Side-chain swaps in a minibinder against an SRPBCC family protein

The site on this SRPBCC family protein from Actinomycetota poses a mixed chemical problem. Leucine, isoleucine, phenylalanine and proline form a greasy surface bordered by arginines, so a binder must cover nonpolar groups while accommodating positive charge. All structures and changes in binding described here are computed, and none is measured.

Target sequence: MIIGTIEIDRPPAEVFAYLEELDRHSEWQGDLISSKIVSEGPVGVGTRATDTRKVPGGPREMTYEITEHDPPRKSSWQVLDGPVRGAGSVTVEPIGDGARSRVGVEFDLKGHGLGRLIAPFARRQAAREVPKAQAKLKEILERRAEGGSGERGGVSSPP

Starting binder, 63 residues: MSELEKIFKALKDLAKDNPEAREQYQHVYDIFIKNADDSDDDEIKDRLYYLMSKLFYFIMDNR

Modelled complex:
């Protein structure tokens, strides 16, 4: 079981809205090349997306399905294909008066078929990547709220 | 048998009928043996796990 938590100085609705932009996940997940929604309709239970992710030996596609979707509090997913298949959830909880959020992720990676040989490696890598991804997520969300889009021309564009 | 040794045994069996896969297996295994005294070091483990995963995907793609 891989578990990560981080506090983000933004309200839950803002945090969750960004997390729902599945095609922007590569902005904060360093091992993710791209994500493409492949189902129709608004994001919710049954939404499918195909991720292209860096793995040893080159990029690999994997498709997942959203299995729970309770904005702004929770979303869950299940990977549908490939040798290593994850399932888990993200939670967004209000802190204090609701101006801040505690973001939690919980997921497992299980080998499918011969993928059981590399599942331990995948878990080790994911455990190292989660804190990095959460730190980047925090940086992006806290910067957007400070009007980062207004900074131009050699002035700081903070990370 | 350690977890790494069990995985190497399985990878050897999967690679046995492909000469390029056998060569790649032997290369990764030699690295593991060369670093056996330091196998608890996180950096060395990360390198070994990366190489083992790369070999796995190569074998699956060329079976």
């Amino acid at each position: 079981m891989i578990i990560g938590t981080i506090e983000i100085d933004r309200p839950p609705a803002e945090v969750f809205a960004y997390l729902e932009e599945l095609d922007r996940h590569s902005e904060w997940q360093g091992d993710l090349i791209s994500s493409k929604i492949v189902s129709e309709g608004p994001v919710g239970v049954g939404t499918r997306a195909t991720d292209t992710r860096k793995v040893p030996g080159g990029p690999r596609e994997m498709t997942y399905e959203i299995t729970e979707h309770d904005p702004p509090r929770k979303s869950s997913w299940q990977v549908l294909d490939g040798p290593v298949r994850g399932a888990g959830s993200v939670t967004v909880e209000p802190i204090g008066d609701g101006a801040r959020s505690r973001v939690g992720v919980e997921f497992d990676l299980k080998g499918h078929g011969l993928g059981r040989l590399i599942a331990p490696f995948a878990r080790r890598q994911a455990a190292r990547e989660v804190p990095k991804a959460q730190a980047k997520l925090k940086e992006i969300l806290e910067r957007r709220a400070e009007g980062g889009s207004g900074e131009r021309g050699g002035v700081s564009s903070p990370p | 048998m350690s977890e790494l040794e069990k995985i190497f045994k399985a990878l050897k069996d999967l690679a046995k009928d492909n000469p390029e896969a056998r060569e790649q297996y032997q290369h990764v295994y030699d690295i593991f043996i060369k670093n056996a005294d330091d196998s608890d070091d996180d950096e060395i483990k990360d390198r070994l796990y990366y190489l083992m995963s790369k070999l796995f995907y190569f074998i699956m793609d060329n079976r």

The binder lies on the site mainly through its third helix, with help from its first. The target contributes helical residues L114, L117, I118, F121, R124 and R128, strand residues V55 and R60, and loop residues P56, G57 and P83. Swaps always refer to the binder. Each step is compared with the working design, the best so far, which is initially the starting binder.

Step 1 is D42E+F56V, both in the third helix. D42 forms a salt bridge with target R124, and F56 rests against target P83, L114, G115, L117 and I118. Predicted binding with D42E+F56V improves, and both swaps enter the working design. E42 keeps the bridge and adds a backbone hydrogen bond with R124. V56 still meets L114, L117 and I118, while binder I7 gains contact with L117 and binder M60 with P83. The smaller side chain may let its neighbours settle closer, though either swap could be responsible.

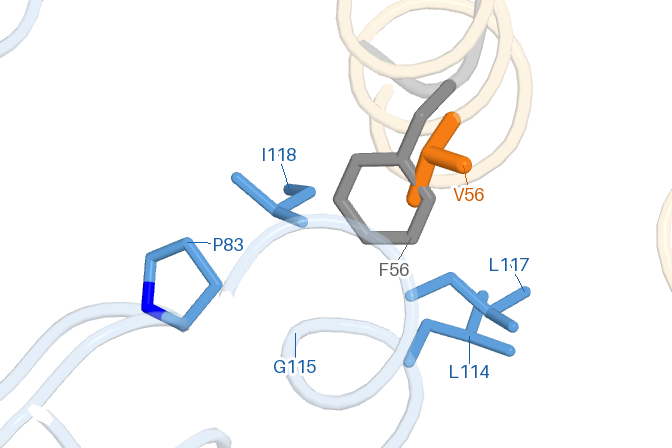
F56V beside target P83, L114, G115, L117 and I118, with the old side chain gray, the new one orange and target residues blue. Here and below, any dashes link polar atoms that lie close in one sampled model; a bond that most other predictions lack is treated as absent in the text.

Step 2 is Y57K+D61S, further along that helix. Y57 nestles among target V55, P56, R60, P83 and I118, and D61 pairs with target R60. Under Y57K+D61S, predicted affinity moves sharply downward. No reliable bound arrangement emerges, so new contacts cannot be assigned. Placing a positive charge near R60 while removing its acidic partner is a plausible cause.

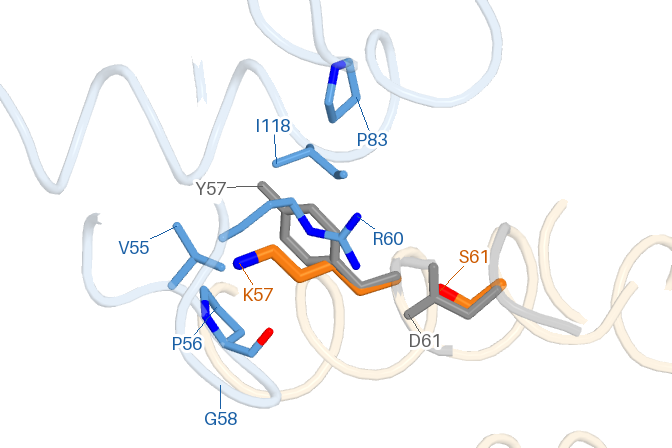
Y57K+D61S laid onto the working design's pose, near target V55, P56, R60, P83 and I118.

Step 3 is D46W+D61Y, replacing the aspartate that bridges target R124 and R128 and the one that bridges target R60. The model indicates greatly impaired binding. W46 lies against target P120, F121 and R124, while Y61 touches R60 and P83 and hydrogen bonds to the backbone of target E61. The added aromatic contact apparently cannot repay the lost charge pairs.

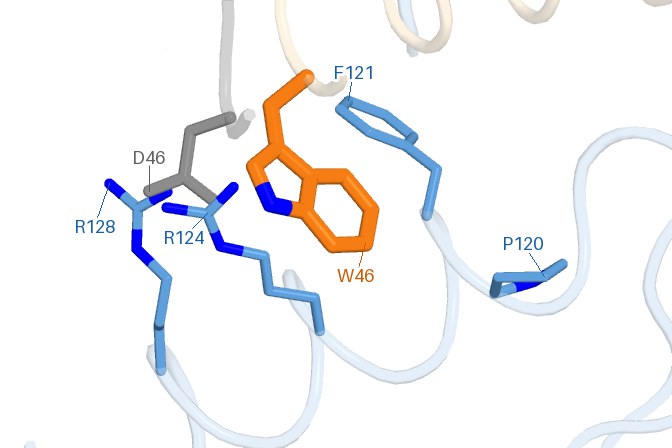
D46W with target P120, F121, R124 and R128.

Step 4 is L14Q+Y57E. L14, in the first helix, touches target L114, and Y57 occupies its niche between target P56, R60 and I118. The predicted affinity is severely compromised, and the binder has no dependable placement. Glutamate might in principle pair with R60, but both swaps put polar groups against largely nonpolar surface, probably at a cost in shedding water.

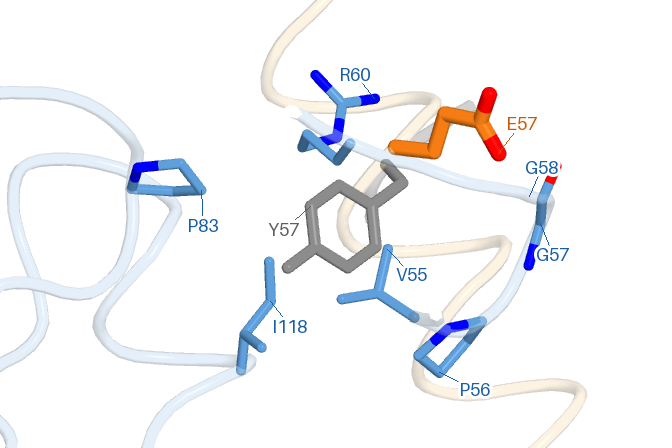
Y57E laid onto the working design's pose, near target V55, P56, R60, P83 and I118.

Step 5 is I31V+Y57F. I31, in the second helix, has no lasting target contact, while Y57 touches the target's V55, P56, R60, P83 and I118. Computed binding with this pair worsens. F57 retains all those neighbours and V31 stays clear of the target, although binder I7 loses target L117. The contacts leave it unclear whether the missing hydroxyl or altered packing within the binder matters.

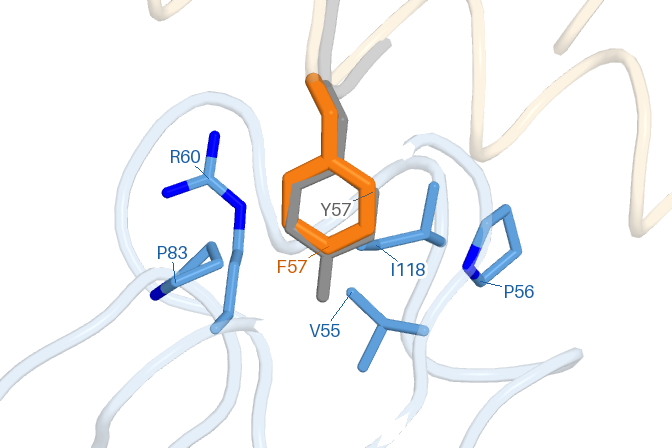
Y57F among target V55, P56, R60, P83 and I118.

Step 6 is I7V+K45S. I7, in the first helix, leans on target L117, and K45, in the third, lies against target R124 despite their like charges. Under these swaps, modelled affinity falls steeply. V7 only grazes L117. S45 hydrogen bonds to R124, but binder E42 loses its salt bridge and backbone hydrogen bond there. Relief of repulsion seems outweighed by thinner packing or a disturbed charge network.

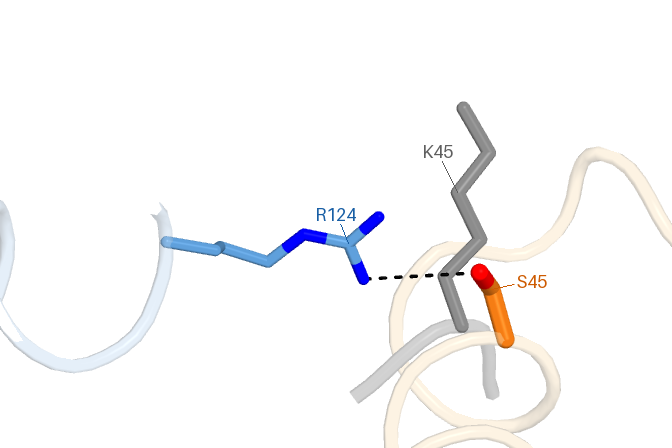
K45S beside target R124.

Step 7 is E3R+Y57L. E3, early in the first helix, touches target P120, and Y57 spans the niche from target V55 to I118. The model gives impaired binding for E3R+Y57L. R3 still touches P120, whereas L57 keeps only target R60 and I118. Leucine probably covers this niche less fully than a flat ring does.

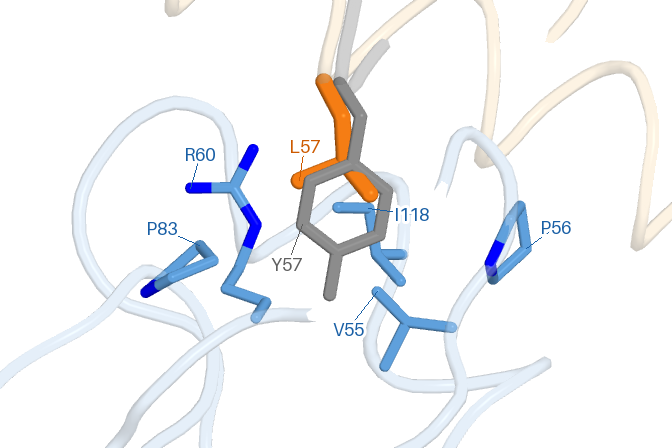
Y57L with target V55, P56, R60, P83 and I118.

Step 8 is D46R+Y57F, changing the acid paired with target R124 and R128 and the tyrosine beside target P56 and R60. Predicted affinity is heavily compromised. F57 again preserves the ring's contacts, but R46 sets a positive charge near R128, and binder E42 also lets go of R124. Since step 5 carries Y57F with a smaller loss, the charge reversal likely accounts for the extra damage.

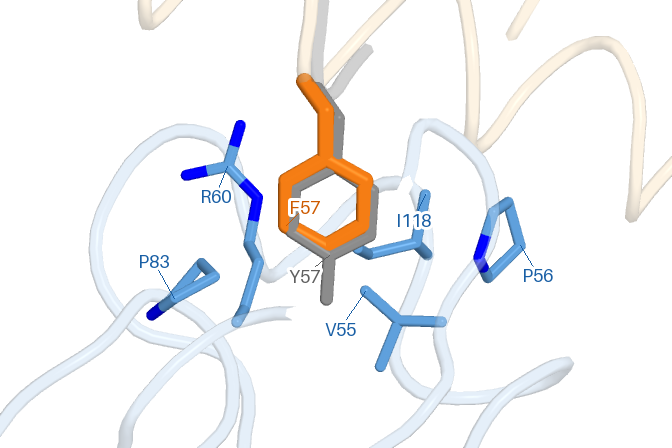
Y57F against target V55, P56, R60, P83 and I118.

Step 9 is D46N+Y57K, at the same two positions, which face the target's R124 and R128 and the niche beside its R60. Predicted binding with D46N+Y57K worsens greatly, with no trustworthy docked structure. Asparagine keeps aspartate's shape without its charge, and lysine adds a positive one, so both plausibly suit an arginine-bordered site poorly.

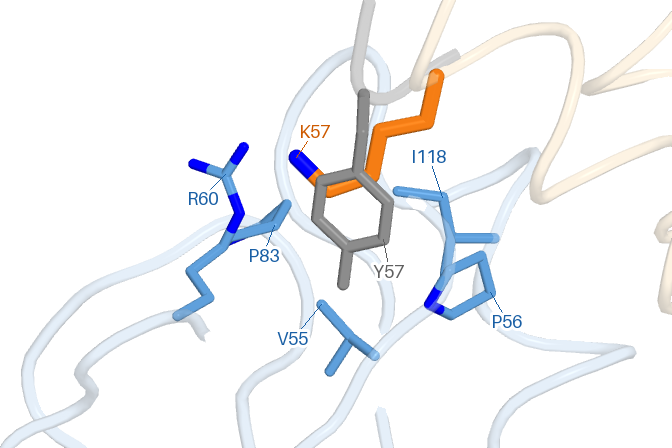
Y57K laid onto the working design's pose, near target V55, P56, R60, P83 and I118.

Step 10 is Y57L alone, replacing the ring that contacts target V55, P56, R60, P83 and I118. Under Y57L, computed affinity moves downward. Leucine reaches only R60 and I118, and binder I7 slips off target L117. This swap suffices for a loss like that in step 7, suggesting that position 57 needs tyrosine's shape as well as nonpolar character.

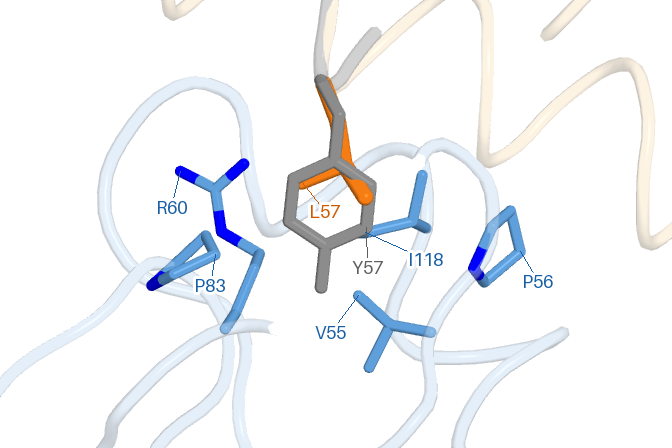
Y57L on its own, with target V55, P56, R60, P83 and I118.

Step 11 is M52I, at a third-helix position with no persistent target contact. The model indicates improved binding, and M52I joins the working design. I52 merely brushes target L117, which hardly explains the gain. The stiffer, branched side chain may firm up the binder's packing just behind the interface.

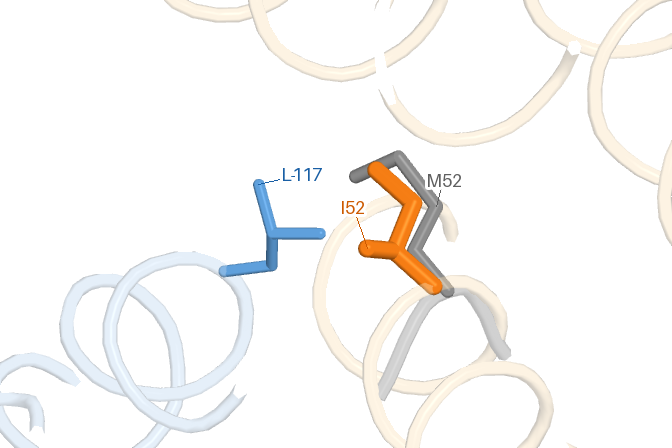
M52I near target L117.

Step 12 is A10I+Y49E. A10, in the first helix, touches target L117, and Y49, in the third, covers target P120, F121 and R124. Predicted affinity is improved, and both swaps are carried forward. I10 presents a larger side chain to L117. E49 stays against F121 and R124 and adds a salt bridge to the arginine, while binder I52 now reaches F121. Binder I7 loses L117 and binder Y50 loses F121, but the new charge pair and bulkier residue 10 may together more than compensate.

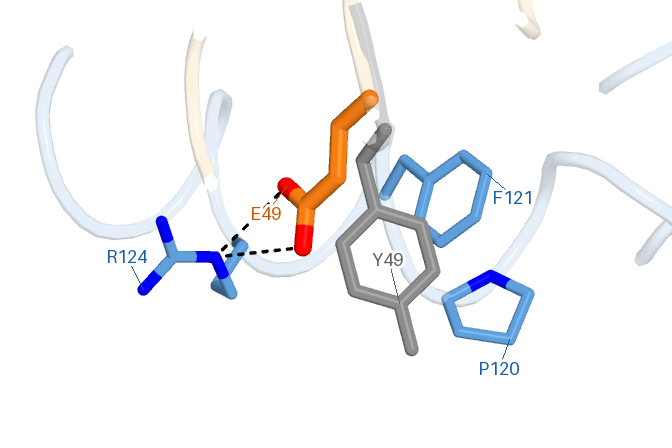
Y49E with target P120, F121 and R124.

Step 13 is L4D+D61E. L4, in the first helix, skims target F121, and D61 bridges target R60. Modelled binding with L4D+D61E worsens considerably. E61 keeps the bridge, D4 makes no steady contact, and binder Y57 loses target P56. These small changes explain little, though a charge replacing leucine could unsettle the binder's own helix packing.

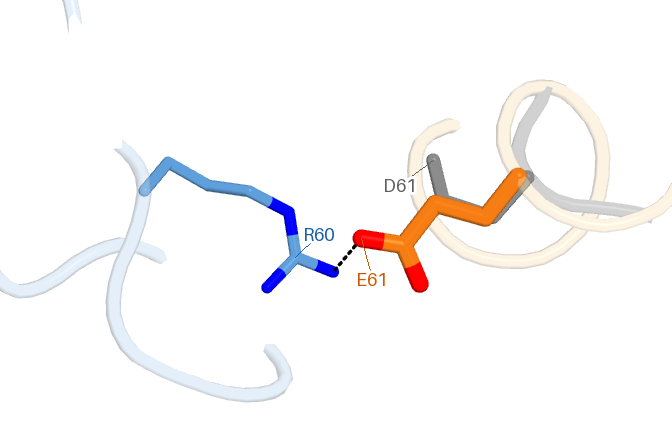
D61E beside target R60.

Step 14 is K45I+Y57L. K45 lies along target R124, and Y57 sits in the niche lined by target V55 and P56. Under this pair, predicted affinity declines. I45 makes only glancing contact with R124. L57 touches target G57, R60, P83 and I118, while binder Y50 and K54 both lose P56. Poorer coverage of that loop is a likely cause, and removing the like charge brings no evident rescue.

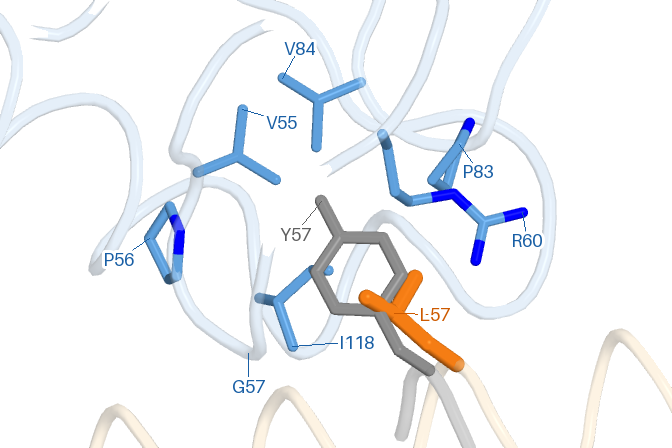
Y57L with target V55, P56, G57, R60, P83 and I118.

Step 15 is M60E+R63Q. M60, late in the third helix, contacts target P83 and L114, and the terminal R63 also touches L114. The model gives essentially unaltered binding, and the working design stays as it is. E60 grazes target R60 and L114, and Q63 grazes L114. Binder I59 takes up contact with L114 and binder Y50 hydrogen bonds to the backbone of target G57, perhaps offsetting the lost packing.

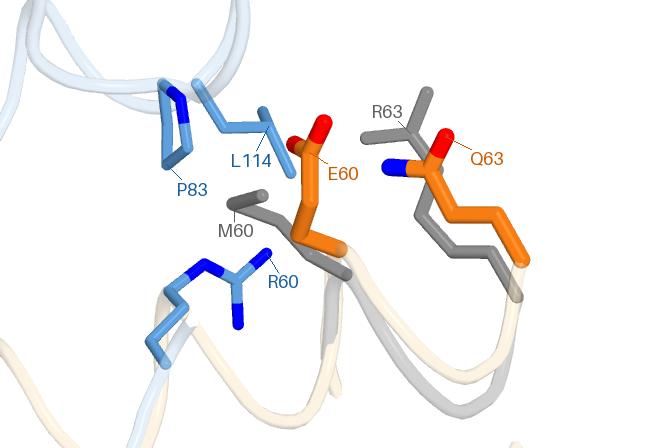
M60E+R63Q near target R60, P83 and L114.

Step 16 is S53M+V56I, in the middle of the third helix. S53 touches target P56 and I118, and V56 touches target L114, L117 and I118. Computed affinity is strongly compromised. M53 additionally reaches F121, but I56 loses L114, binder Y57 loses target P83, and binder E42 and D46 both lose their bridges to R124. Extra bulk at the centre may lever the helix away from its other contacts.

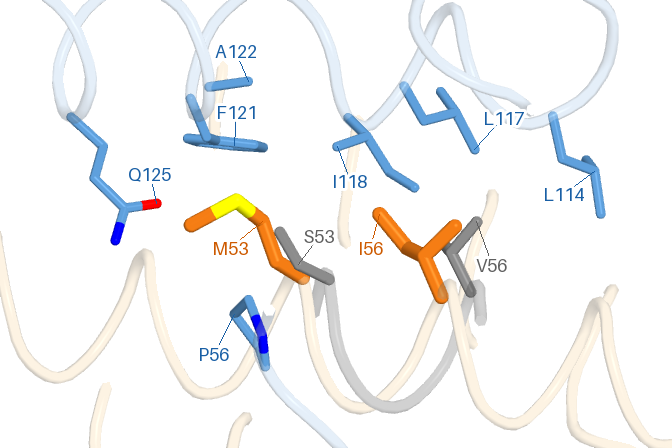
S53M+V56I with target P56, L114, L117, I118 and F121.

Step 17 is E49Q alone. E49 rests against target F121 and forms a salt bridge with target R124. Predicted binding with E49Q worsens markedly. Q49 keeps the same packing but offers R124 only a hydrogen bond. Because the two side chains are nearly identical in shape, this is the clearest evidence that negative charge matters here.

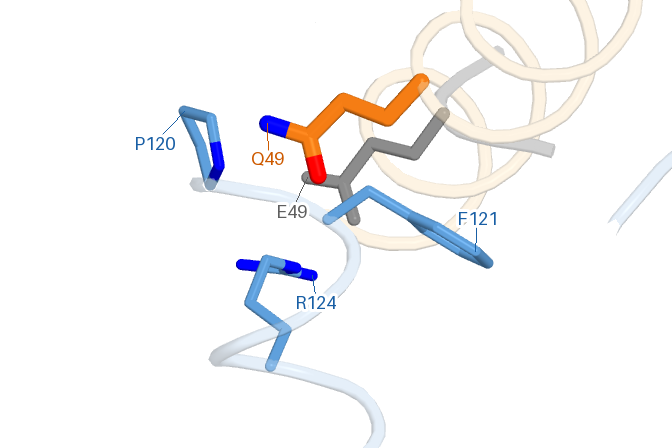
E49Q with target P120, F121 and R124.

Step 18 is E49Y+V56F, restoring two starting residues. E49 pairs with target R124, and V56 sits on target L114, L117 and I118. Under E49Y+V56F, modelled affinity moves far downward. Y49 regains target P120 and F56 regains target P83 and G115, but the salt bridge disappears, binder M60 loses P83 and binder Y57 loses target P56. The lost charge may suffice, as in step 17, although crowding by phenylalanine could contribute.

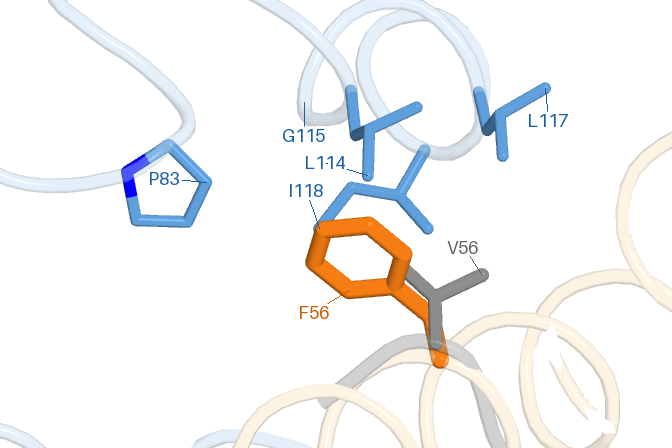
V56F with target P83, L114, G115, L117 and I118.

The best design overall is the one from step 12, carrying A10I+D42E+Y49E+M52I+F56V. Its interface is confidently modelled, and its predicted binding is far better than the starting binder's.

Final binder: MSELEKIFKILKDLAKDNPEAREQYQHVYDIFIKNADDSDDEEIKDRLEYLISKLVYFIMDNR

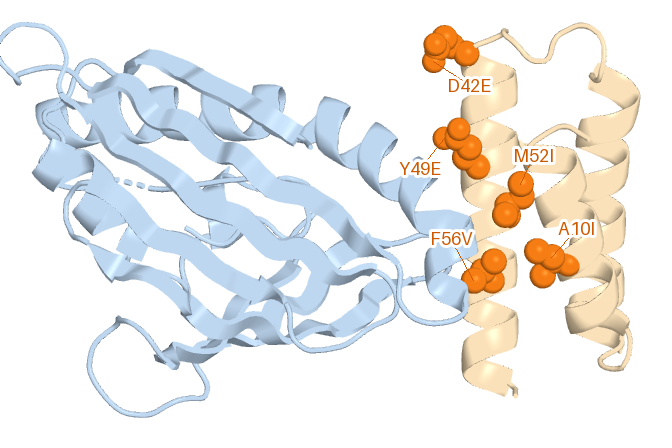
The final complex, with the target pale blue, the binder pale orange and side chains that differ from the start as orange spheres.

The predictions favor a binder with acids facing the target's arginines and closely fitted nonpolar groups between them. Binder E42, D46 and E49 meet target R124, D46 also meets R128, and D61 meets R60, with the charge at 49 the best established. Tyrosine is preferred at binder position 57, against the target's V55, P56, R60, P83 and I118. Aliphatic side chains at binder positions 7, 10, 14, 52 and 56 cover target L114, L117, I118 and F121, with isoleucine favored over methionine at 52. Binder positions 60 and 63 appear more tolerant. The predictions argue against neutralizing or reversing the acids, putting charge or leucine at 57, and enlarging S53 and V56, although most of this evidence comes from paired swaps whose separate effects remain uncertain.